Mutating a nanobody against a LuxR family regulator

The target was a LuxR family transcriptional regulator from Actinomycetes.

Target sequence: MRRKTSLTALARHELEHAMSAASGRSAATVQGGHDRMLRQTVIGIRAGESLKVGESPSEATLQVLTGRVILHSGGRQSPGWIGDLLIVPDAPHSLEAVENSAVLLTVAKRMPALPDLVLAAASDAGLQ

Starting nanobody, numbered sequentially rather than by an antibody scheme: EVQLVESGGGLVQPGRSLTLSCAASGFTVSTYAMGWYRQAPGKQRELVAGVNDESIAYADSVKGRFTISRDNAKNSIYLQMNSLRPEDTALYYCAALIDTPLGYQWYWGQGTQVTVSS

Folding the sequences together gives this model.
Amino acid sequence: MRRKTSLTALARHELEHAMSAASGRSAATVQGGHDRMLRQTVIGIRAGESLKVGESPSEATLQVLTGRVILHSGGRQSPGWIGDLLIVPDAPHSLEAVENSAVLLTVAKRMPALPDLVLAAASDAGLQ
Amino acid sequence: EVQLVESGGGLVQPGRSLTLSCAASGFTVSTYAMGWYRQAPGKQRELVAGVNDESIAYADSVKGRFTISRDNAKNSIYLQMNSLRPEDTALYYCAALIDTPLGYQWYWGQGTQVTVSS
């Protein structure tokens, strides 16, 4: 793992990749991974695209590095622009890019346990 | 690209058996928590059987009749369903909880229909 990463440079790179990607999204992990509790990921999102981030069993925040986003959950809309920190709810949600945007996703993961599998039955996210 | 493809569903008489299969690609089945879920018409989706590492859980309504298993060589999970009852009629889904750059994400198959009727 790198000990230092420029979020400004990475945001630009991930946005450039997102603009050309079929999905309209691009992500690069800056810290953490499969066997770590903390994961930080820079995500580039083309205007008009939406995605789901940070599901149970985890806690997550989104810091807007550039652009403008809206976090949707339960009929509520939480707008965010550069400098804002959004708290990802422990509920069905989606993150919409109103314009070309890059965010820093921070996830504090918990190891999944069997009760988490029971709770997933109520999730609508399984409809791809 | 993560994909889950269920198969093995069908129409069977009460008391008979079926084996459902879920072929996984884009990840290794032994790495992540996985499960079988079902949704009957007009009902909420429910966990039927789940596995995480060496731990297994079953819904009370299927204990003793259904068995979940993994085959790492075929990168697949299975649901052996014995002594089927009409109330087991449902669309059965395979699902996995996968650690991705976007955090944990649930991936679901399209489902396979099981109908238990005389």

All structures and binding effects described here were computed, not measured.

1. P101E+L102P changed two CDR3 residues. Their backbones had hydrogen-bonded to target T41 and G54, respectively, and the leucine had rested against target I43. Taken as a pair, the mutations appeared to strongly disfavor predicted binding. No reliable pose emerged, possibly because proline at 102 restricts the backbone and cannot donate a hydrogen bond.

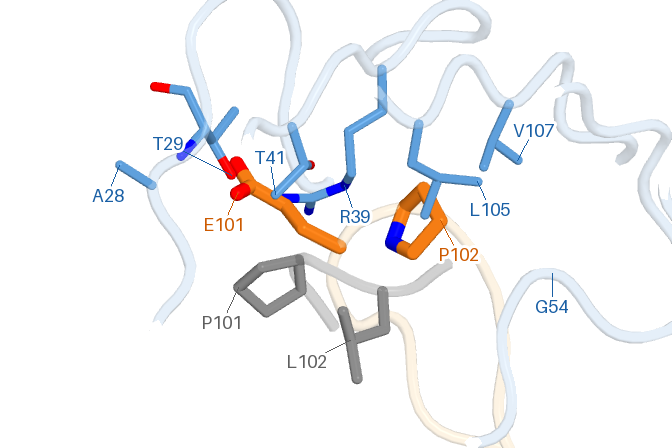
P101E+L102P overlaid on the earlier pose near target R39, T41 and G54, with old side chains gray, new ones orange and target residues blue. The close-ups each come from a single predicted structure, whose polar contacts are dashed; the text follows the consensus of the predictions, so the two can differ.

2. Y32H+S55E replaced a CDR1 tyrosine touching target H34 and a CDR2 serine touching target L114. Predicted engagement of the target intensified greatly, and this variant became the current lead. Binder H32 made no stable contact, while binder E55 stayed against target L114. Binder D99 now hydrogen-bonded to target H34, and the binder's W106 backbone to target E55. Removing the tyrosine may have freed target H34 for the aspartate, although neither mutation was tested alone.

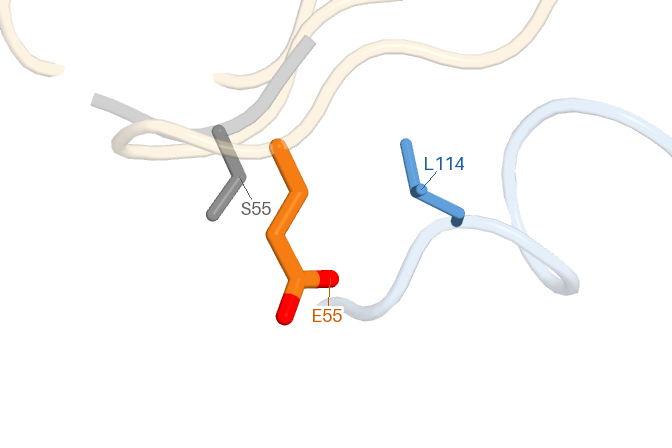
S55E beside target L114.

3. A57V+P101E altered a CDR2 alanine lying against target L114 and the proline bonded to target T41. What this did, basically, was leave modelled binding about as it was. Both contacts survived, suggesting that the backbone bond at 101 did not require proline. Neither mutation was kept.

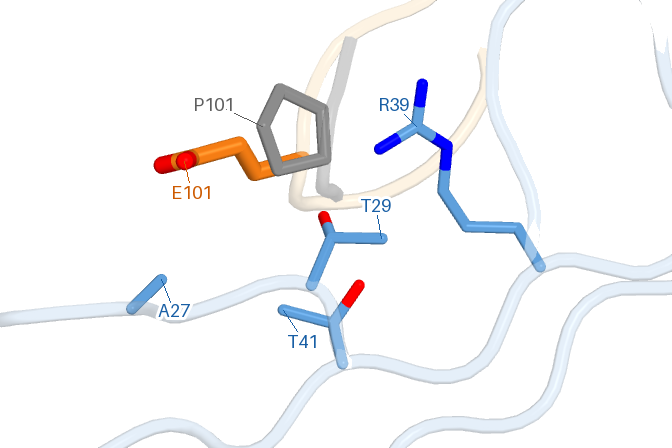
P101E near target A27, T29, R39 and T41.

4. P101E+L102I revisited the CDR3 pair contacting target T41, I43 and G54. Together, the mutations appeared to disfavor binding in the model. Those contacts persisted, and binder E101 added hydrogen bonds to target T29, so the contacts did not explain the decline. Since the glutamate had been tolerated alongside A57V, isoleucine's branching near the backbone was the likelier cause.

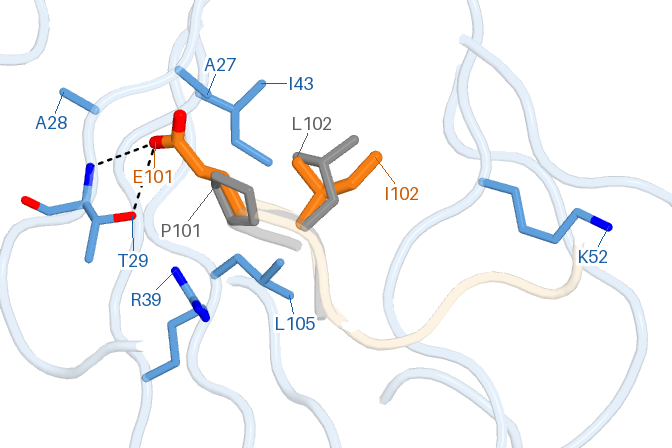
P101E+L102I near target T29, R39 and I43.

5. N52Y+Y104A replaced a CDR2 asparagine bonded to the backbone of target P112, and a CDR3 tyrosine that lay against target P57, K109 and P112 and bonded to the target backbone at E55 and R110. Computed engagement waned sharply, and the nanobody could not be placed with confidence. Losing the broad aromatic surface at 104 was a plausible cause, though bulk at 52 may have contributed.

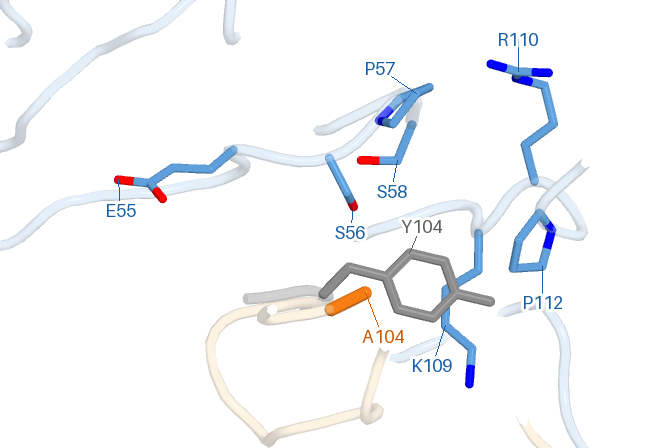
Y104A among target P57, K109, R110 and P112.

6. P101T+W106N changed the proline bonded to target T41 and a CDR3 tryptophan that covered target L117 and A120, its backbone bonding to target E55. Basically, this reduced predicted binding severely. No dependable pose was found. A small, polar asparagine probably could not cover that hydrophobic helix face, but the threonine's share was unresolved.

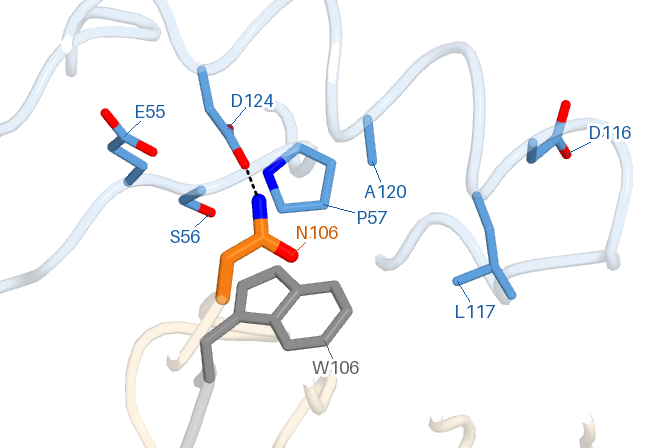
W106N near target E55, L117 and A120.

7. N52H+P101D altered the residues hydrogen-bonded to target P112 and T41. In combination, they appeared to disfavor computed binding. Yet both bonds remained, binder H52 leaned on target P112, and binder D101 gained a hydrogen bond to target T29 and a salt bridge to target R39. The contacts left the loss unexplained; perhaps stripping water from these polar groups cost more than pairing them returned.

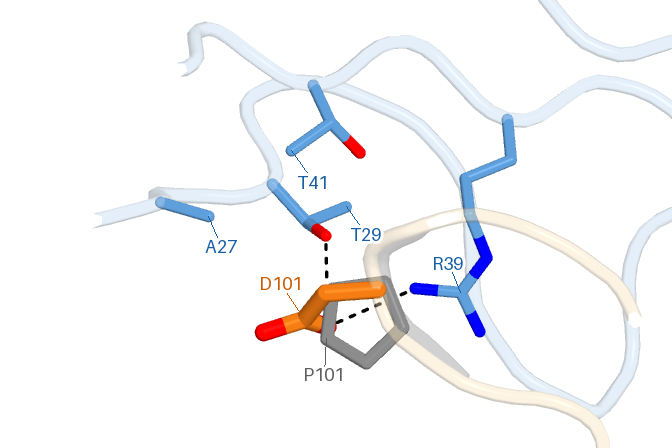
P101D near target T29, R39 and T41.

8. A33L+L102Y enlarged a CDR1 alanine that only grazed target P112 and L117, and the CDR3 leucine against target I43. Modelled engagement intensified, making this variant the current lead. Binder L33 nestled against target P112, A113, L114 and L117, while binder Y102 spanned target A27, I43 and L51 and kept its backbone bond to target G54. Binder N52 also reached target L114, though binder L47 lost target V118. Better filling of either hydrophobic patch, or both, probably accounted for the gain.

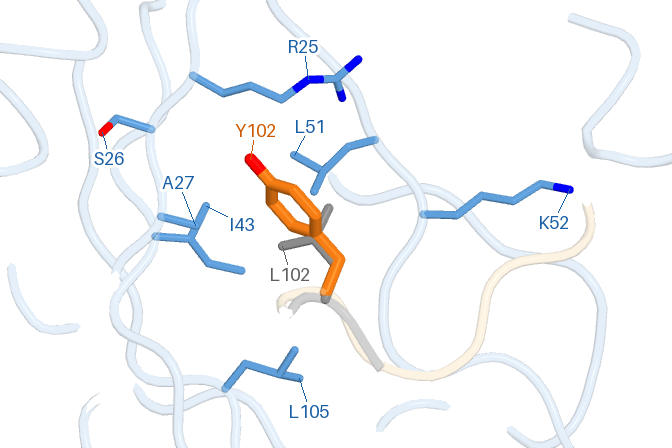
L102Y beside target A27, I43 and L51.

9. H32Y+V51I restored tyrosine where histidine had no stable contact, and lengthened a CDR2 valine that just brushed target L114 and L117. The net effect was to reduce expected binding. Neither residue gained contacts. Binder R45 bonded to the backbone of target S123, but binder N52 lost its bond to target P112 and binder D99 its packing against target K109, suggesting an indirect disturbance of the loops.

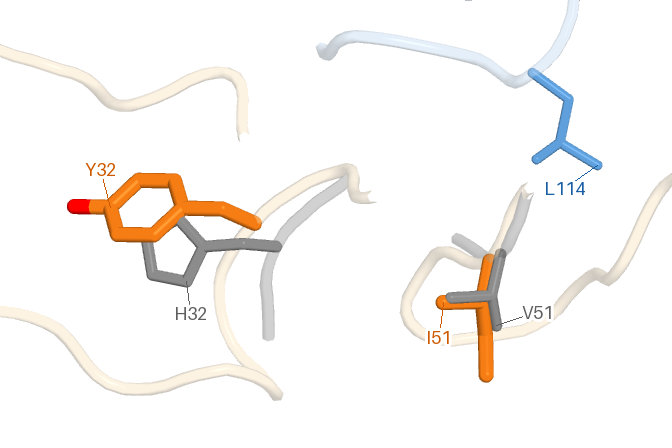
H32Y+V51I shown with target L114.

10. P101I+Q105E changed CDR3 residues bonded to target T41 and the backbone of target K52. Jointly, they appeared to disfavor predicted binding heavily. The pose shifted: binder I101 made only glancing contacts, binder E105 bonded to target G54 instead, and framework Y37 let go of target L117. Either the branched side chain or the new charge could have displaced CDR3.

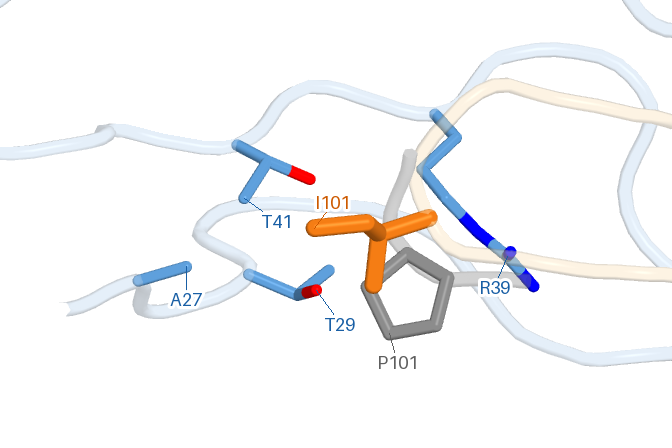
P101I near target A27, T29, R39 and T41.

11. G35A+D99P replaced a CDR1 glycine at the edge of target L117 and the CDR3 aspartate that bonded to target H34 and formed salt bridges with target R39 and K109. Predicted engagement fell steeply, leaving no trustworthy pose. Proline cannot complement that basic cluster, which probably mattered, although the added methyl at 35 could also have interfered.

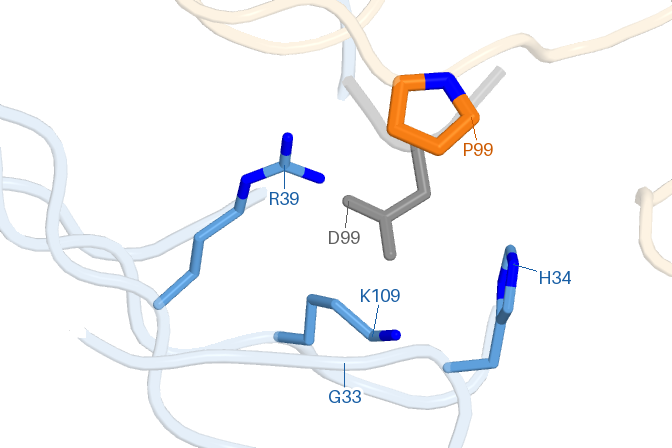
D99P among target H34, R39 and K109.

12. G35Y+Y104E changed the same glycine near target L117 and the tyrosine lying across target P57, K109 and P112. What this did was cut modelled binding drastically. With no convincing pose, crowding at 35 and loss of the ring at 104 both remained plausible explanations.

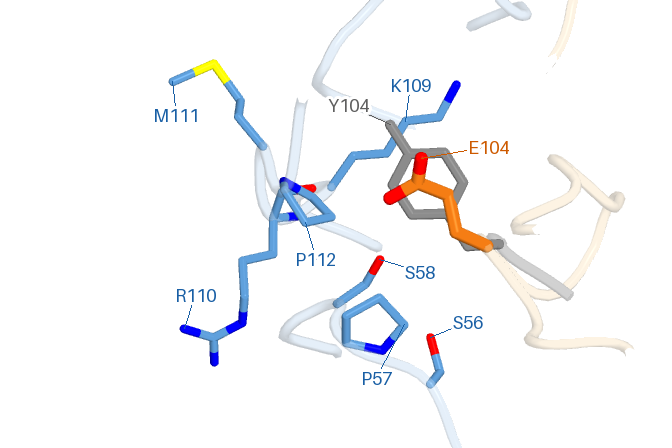
Y104E near target P57, K109 and P112.

13. G35D+Y104F again replaced the glycine skirting target L117, along with the tyrosine whose side chain bonded to the backbone of target R110. Taken together, they appeared to strongly disfavor computed binding. Placement was again uncertain, despite the retained ring. The missing hydroxyl may have mattered, or position 35 may have had no room for a side chain; the two could not be separated.

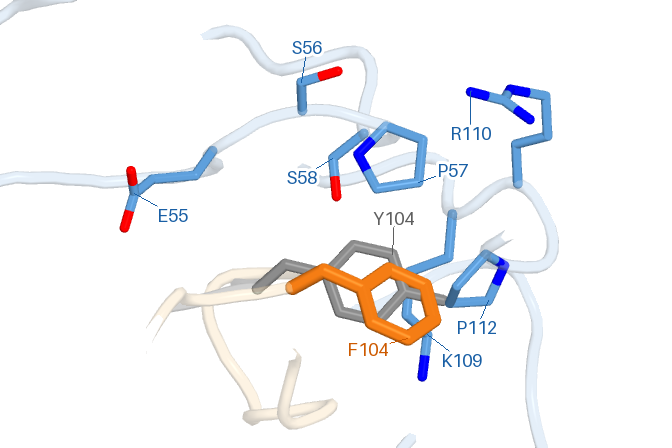
Y104F overlaid on the earlier pose near target P57, R110 and P112.

14. D99Y+P101N replaced the aspartate bridging target R39 and K109 and the proline bonded to target T41. Engagement waned in the prediction. Binder Y99 lay against target R39, V107 and K109, and binder N101 against target A27, but the salt bridges vanished, as did hydrogen bonds to target H34, R39, T41 and E55. Packing seemed a poor substitute for that polar network.

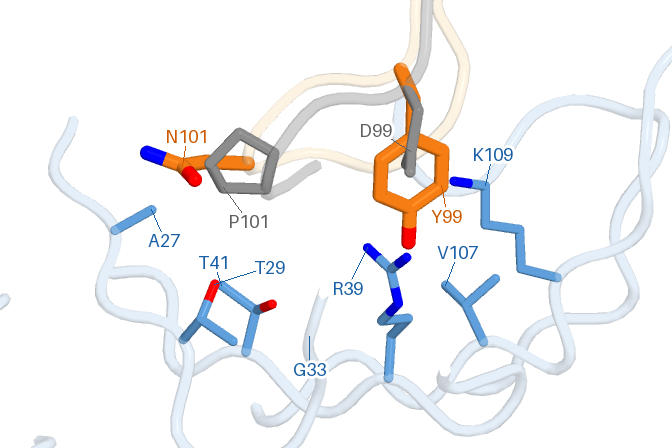
D99Y+P101N near target A27, R39, V107 and K109.

15. V51I+Y102F changed the valine bordering target L114 and L117 and the tyrosine covering target A27, I43 and L51. In essence, this reduced predicted binding greatly. The pose moved, and binder F102 touched target I43, L51, V53 and L105 without the backbone bond to target G54, while framework Y37 lost target L117. The hydroxyl may have helped orient the ring, but V51I had also featured in an earlier decline.

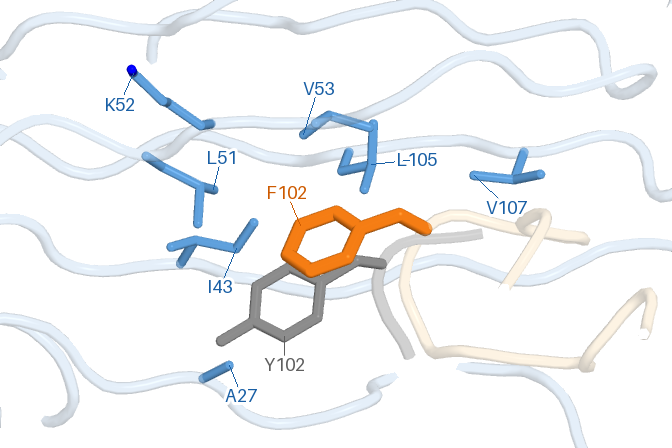
Y102F among target I43, L51, V53 and L105.

The best design was variant 8, carrying Y32H+A33L+S55E+L102Y. It was predicted to bind far better than the starting nanobody, with moderate confidence in its interface.

Final sequence: EVQLVESGGGLVQPGRSLTLSCAASGFTVSTHLMGWYRQAPGKQRELVAGVNDEEIAYADSVKGRFTISRDNAKNSIYLQMNSLRPEDTALYYCAALIDTPYGYQWYWGQGTQVTVSS

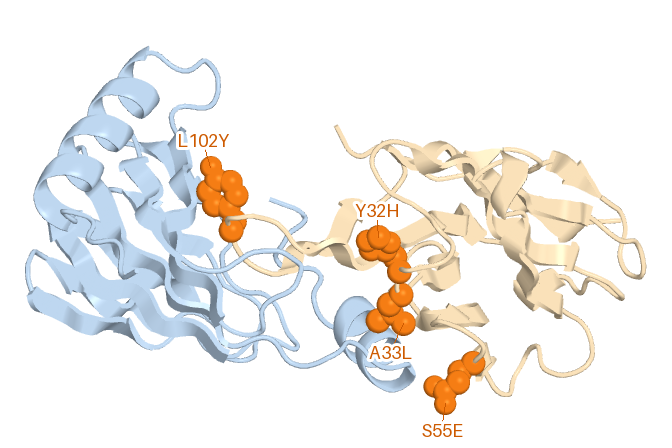
The final complex, with the target pale blue, the binder pale orange and the Y32H+A33L+S55E+L102Y side chains as orange spheres.

The predictions favored hydrophobic cover of the target's L114–A121 helix by binder L33, Y37, L47 and W106, and an acidic D99 facing target H34, R39 and K109. They favored tyrosines at binder positions 102 and 104, packing around target I43 and P57 while their backbones paired with target G54 and E55. Binder H32 and E55 were favored as a pair, as were L33 and Y102. With the caveat that every mutation had a partner, the predictions argued against enlarging binder G35 or V51, replacing N52, D99, Y104 or W106, and putting proline at 102. Extra polar contacts from position 101 brought no evident benefit.